Side-chain chemistry of a minibinder against a Halomonas DUF2622 protein

How does a small protein grip a mostly helical surface where charges of both signs lie among a few nonpolar side chains? Water already solvates those charges well, so any that a binder covers must be offered something in return. That is the problem posed by our target, a DUF2622 domain-containing protein from Halomonas.

The target sequence, which may be one domain of the protein, is: MDKFIIRVVLHSADSENYERLHELMAAKRYSRQIEDVSGQIYQLPDAEYYAEKTLSAESVREEVRKLADSVVPGSFVLVTKADDISWYLQPI

We start from this helical minibinder of 65 residues: SLRAKYAFLEAAEIYIAMLTRRFDELDASSGDKKEIKRQKDIVTRMIVAAVRAEADVEDEIAALQ

This is the structural model for those sequences.
């Protein structure tokens, strides 16, 4: 199980497009939130997701690209397999 | 069976593509905006359910390997 941070940029998208993206991403277990070691949950920045997968970064990229493309064609996707993650974000 | 699971995934991809085209047709259509939104919401629910079903079947395949 590897940790991933994913950023998606929908081209010329409105808020409805991003809402649809969030729902599709959640269905494939990509979260808009991240949890620290104490169990505190934080809101990730807009268009960023967290997932734990037994996939390569390339496989995660292709899965997310298909989801994003179904919302707005020509979207950009960046996937990072993380060794360590650190943040200063809004707690929920 | 494993063959049935792969057949399901193939069918699900075709179904999702069809629903996506339907959503895009509704999004581009003119008429009663309230009714169009209602139909788009229904199609969105069907797409999300199909994607979730794919994820479940993919997990089942992985468990067999």

All structures and binding effects here are computed rather than measured, and they may be mistaken. Each mutant is made from the best design so far, the baseline, and compared with it.

The first mutant, R45A/R52I, shows poorer predicted binding. Two arginines in the binder's second helix give way to nonpolar side chains. Neither this mutant nor the starting design can be placed reliably on the target, so contacts offer no explanation. We keep the starting design.

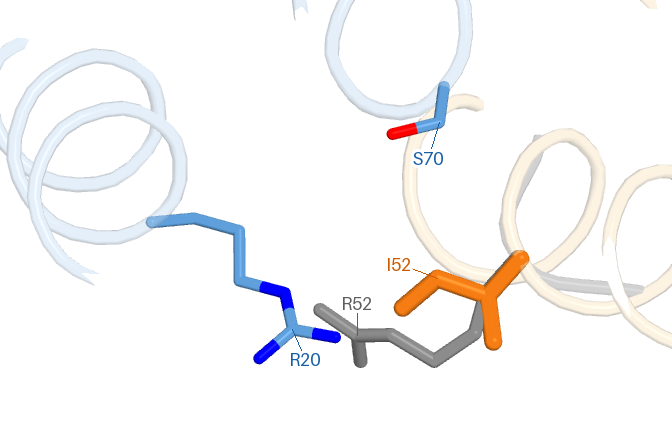
R52I near target Arg20 and Ser70, with the old binder laid onto the new pose; in the close-ups, old side chains are gray, new ones orange and target residues blue. Only one of the repeated predictions is pictured each time, with dashes for its possible hydrogen bonds; the text goes by what most predictions agree on, which may be fewer bonds.

For T20F, the predicted change in binding is a decrease. A small polar threonine in the binder's first helix becomes a bulky phenylalanine, but again neither complex is certain enough to interpret. The baseline stays.

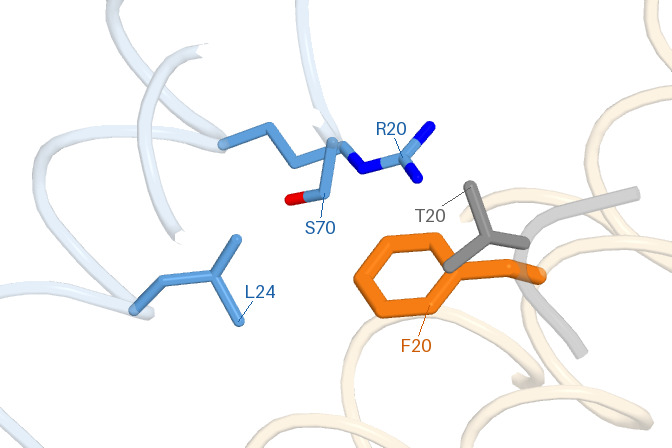
T20F with target Arg20, Leu24 and Ser70.

Should we adopt D41E, the target is expected to be held more tightly. This substitution in the second helix keeps the negative charge and lengthens the side chain by one methylene. The binder now has a credible position on the target, yet its Glu41 makes no lasting contact there, so the gain has no direct explanation. D41E is carried forward.

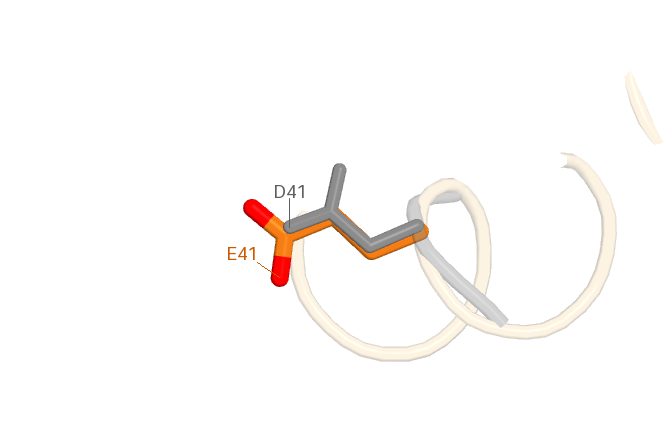
D41E, with no target residue near enough to draw.

What T44W does, basically, is boost predicted binding by a large margin. In the binder's second helix, Thr44 rests against target Arg20. Tryptophan keeps that contact, extends to target Leu24 and hydrogen-bonds to target Glu23. Binder Glu41 also gains a salt bridge to target Arg20. The indole probably suits this mixed patch because it offers both a broad nonpolar face and an NH donor. Our baseline becomes D41E/T44W.

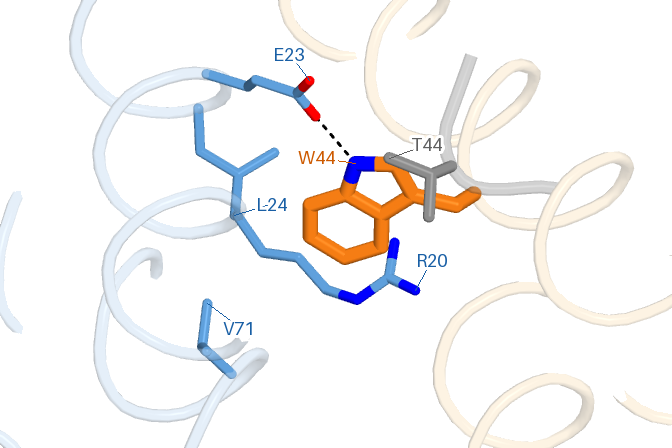
T44W with target Arg20, Glu23, Leu24 and Val71.

With E54R installed, we have a far inferior binder in the prediction. Glu54, further along the binder's second helix, forms a salt bridge with target Lys28, whereas arginine puts a positive charge beside that lysine. Exchanging attraction for repulsion is the likely cost, and we keep the glutamate.

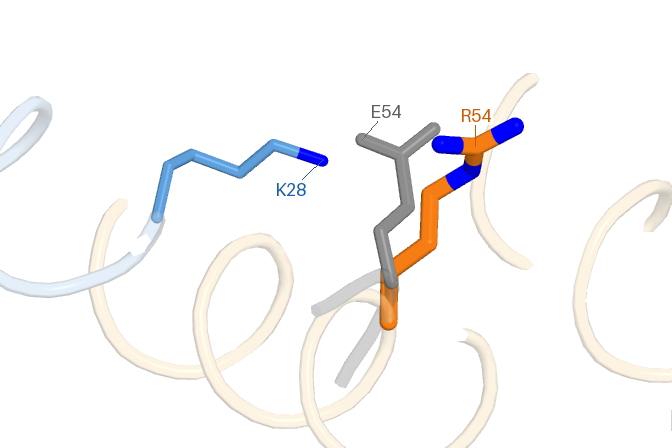
E54R with target Lys28.

A note on A17S: predicted binding stays about where it is. Neither alanine nor serine at this position in the first helix touches the target consistently, so the added hydroxyl seems to have no partner there. The binder keeps Ala17.

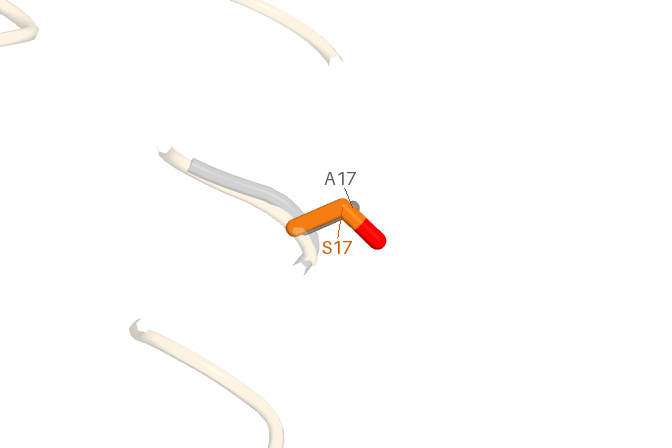
A17S, with no target residue close enough to show.

The F23L/R45K mutant shows poorer modelled binding. Phe23, in the binder's first helix, lies against target Arg20, which leucine only grazes. In the second helix, binder Lys45 forms a salt bridge with target Glu23, whereas the original Arg45 has no regular partner on the target. Perhaps losing the ring outweighs gaining the ion pair, but the two substitutions arrive together and we cannot divide the blame. Neither is kept.

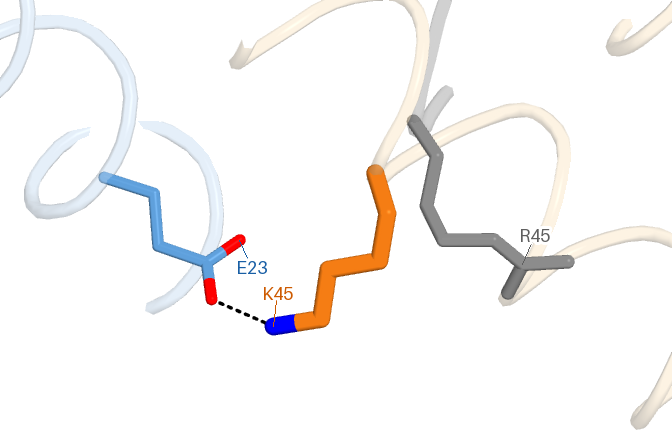
R45K with target Glu23.

For I47V, the computed change in binding is essentially none. Ile47, in the binder's second helix, only brushes target Leu24, and valine does the same. The extra carbon apparently adds little to the interface, and the baseline stands.

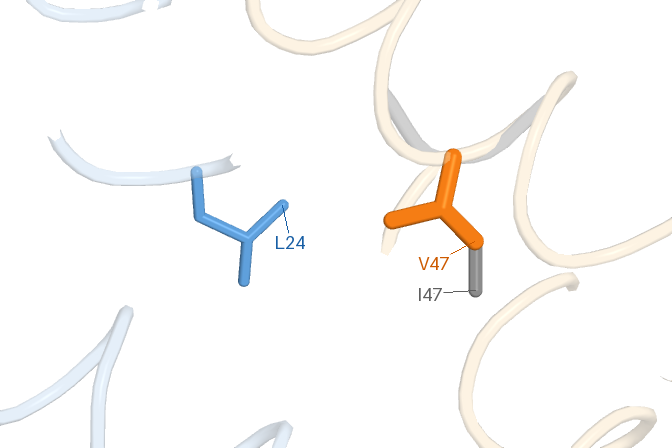
I47V with target Leu24.

Should we adopt W44D, the target is predicted to be held far more weakly. Aspartate does form a salt bridge with target Arg20, but it gives up the tryptophan's packing against target Arg20 and Leu24, and it replaces the hydrogen bond to target Glu23 with a nearby like charge. Binder Glu41 loses its own bridge to target Arg20 as well. An ion pair here seems a poor substitute for a large ring, so the tryptophan stays.

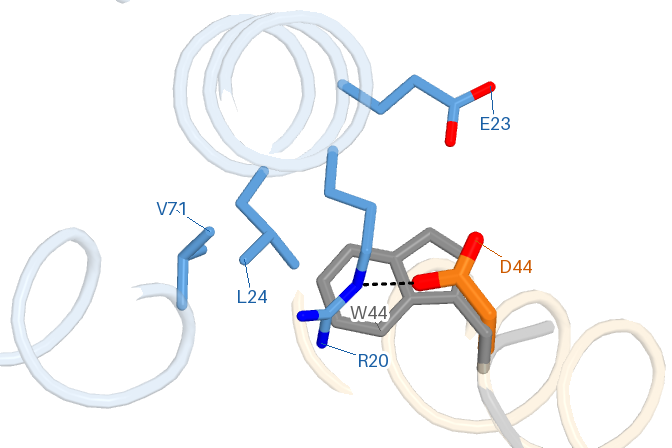
W44D with target Arg20, Glu23, Leu24 and Val71.

What E54R/A55I does is sharply reduce predicted binding. In the baseline, binder Glu54 pairs with target Lys28 and binder Ala55 nestles against the same lysine, while the mutant finds no dependable placement at all. The charge reversal is already very costly alone, so we cannot tell whether the bulkier isoleucine adds to the damage. Both are dropped.

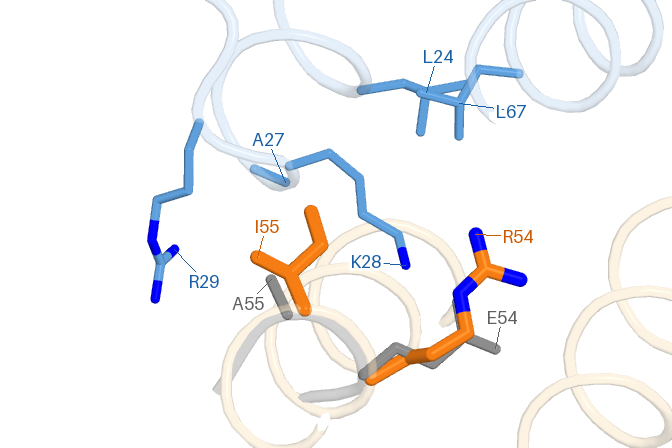
E54R/A55I laid onto the earlier design's pose, with target Leu24, Ala27, Lys28, Arg29 and Leu67.

With F23Q/D56Q installed, we expect a roughly equivalent binder, although many contacts shift. Binder Gln23 trades packing against target Arg20 for a hydrogen bond to the backbone of target Ser70, and binder Gln56, in the second helix, loses the aspartate's salt bridge to target Arg29. Elsewhere, binder Glu13 pairs with target Lys66, and binder Trp44 and Val48 come to rest against target Val71 and Glu23, respectively. In exchange, the tryptophan loses its hydrogen bond, and binder Val51 and Ala55 lose their packing against target Ala27 and Lys28. The binder appears to settle differently, with gains offsetting losses. The baseline is unchanged.

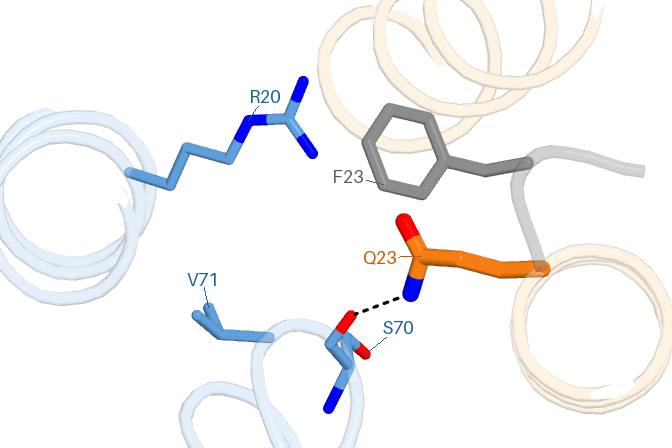
F23Q with target Arg20, Ser70 and Val71.

A note on F23W/D59H: predicted binding more or less stays put. Binder Trp23 lies against target Arg20 as phenylalanine does. Near the end of the second helix, binder His59 replaces the aspartate's salt bridge to target Arg29 with packing against it. Each position keeps its partner, which may explain the tie, and we adopt neither.

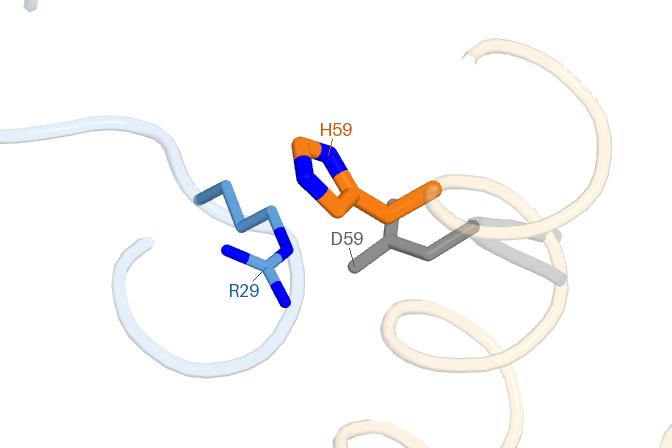
D59H with target Arg29.

The E10D mutant shows roughly unchanged predicted binding. This acid in the binder's first helix has no persistent contact with the target at either length, which is probably why shortening it matters little. The binder keeps Glu10.

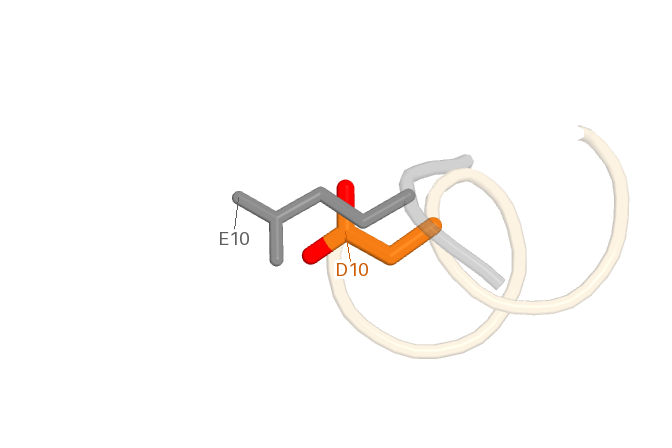
E10D, with no target residue near enough to draw.

For T20F/A49S, the predicted change in binding is an increase. Binder Thr20 hardly reaches target Ser70, whereas phenylalanine packs against it. Binder position 49, in the second helix, has no regular target contact as alanine or serine. The new packing is a plausible contributor, but the pair must share the credit, particularly as T20F alone lowers predicted binding in the starting design. Both join the baseline.

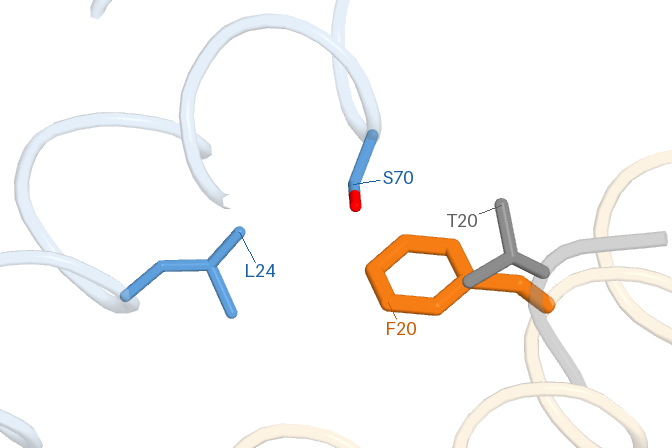
T20F with target Leu24 and Ser70.

Should we adopt F23L/E54K, the target is expected to be held far more weakly. Binder Leu23 scarcely meets target Arg20, binder Lys54 faces target Lys28 with a like charge in place of a salt bridge, and binder Glu41 loses its bridge to target Arg20. The charge reversal resembles E54R, though both substitutions may contribute. Neither is kept.

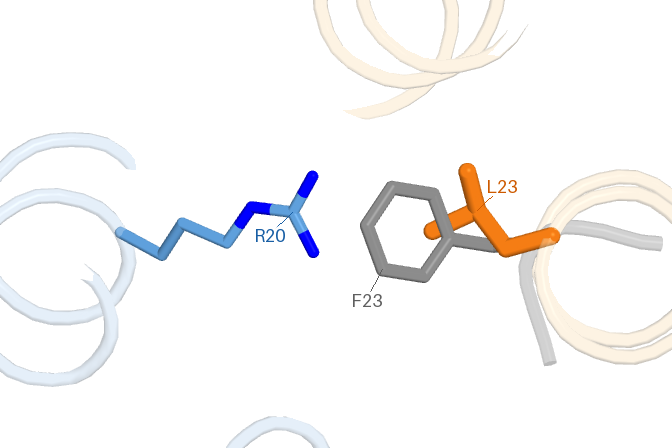
F23L with target Arg20.

What F23Q does on its own is reduce predicted binding. Glutamine hydrogen-bonds to target Arg20, but the ring's packing is gone, as is the bridge from binder Glu41 to that arginine. A flat aromatic face may help position the arginine. The earlier tie involving glutamine comes with another baseline, a second substitution and rearranged contacts that could compensate. We keep the phenylalanine.

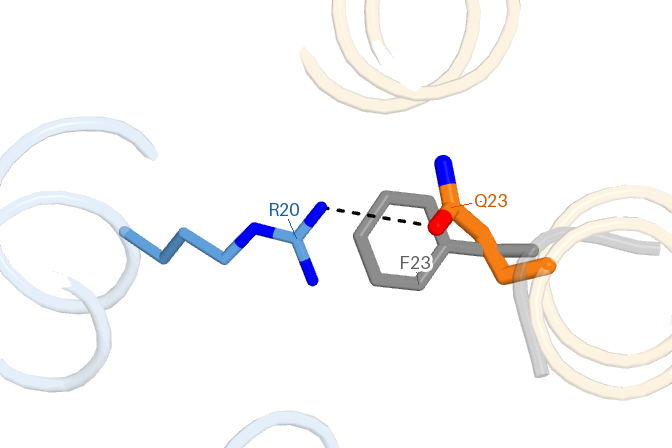
F23Q with target Arg20.

With E58R installed, the model gives a far inferior binder. Glu58, in the binder's second helix, forms a salt bridge with target Lys28 while sitting near the like charge of target Glu63. Arginine relieves that repulsion but loses the bridge and brings its own positive charge close to the lysine, which appears to matter more. The glutamate stays.

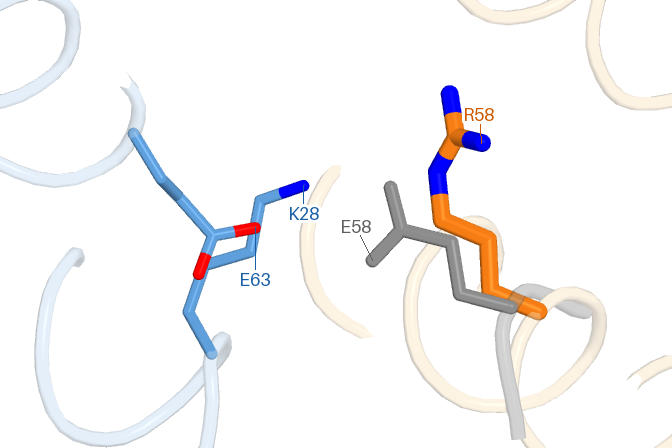
E58R with target Lys28 and Glu63.

The best design overall is T20F/D41E/T44W/A49S, with a confidently modelled interface and far better predicted binding than the start: SLRAKYAFLEAAEIYIAMLFRRFDELDASSGDKKEIKRQKEIVWRMIVSAVRAEADVEDEIAALQ

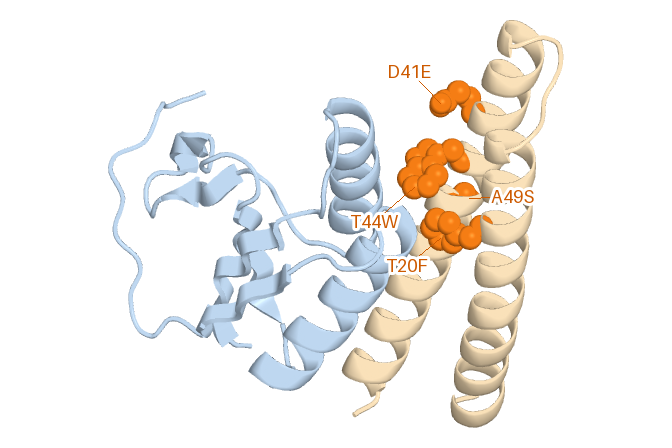
The final complex, with the target pale blue, the binder pale orange and side chains that differ from the start as orange spheres.

So what does this target want? Around target Arg20, the predictions favor a tryptophan at binder position 44, which also reaches target Leu24 and Glu23, supported by a glutamate at binder position 41 and preferably an aromatic ring at 23. Binder Phe20 adds packing against target Ser70, though a predicted gain is seen only alongside A49S. Around target Lys28, the predictions favor acids at binder positions 54 and 58, with the binder's small nonpolar Val51 and Ala55 packed nearby. Binder Asp56 and Asp59 pair with target Arg29 but seem more replaceable. The main things to avoid, as predicted, are a positive charge facing target Lys28 and a small acid in place of the tryptophan.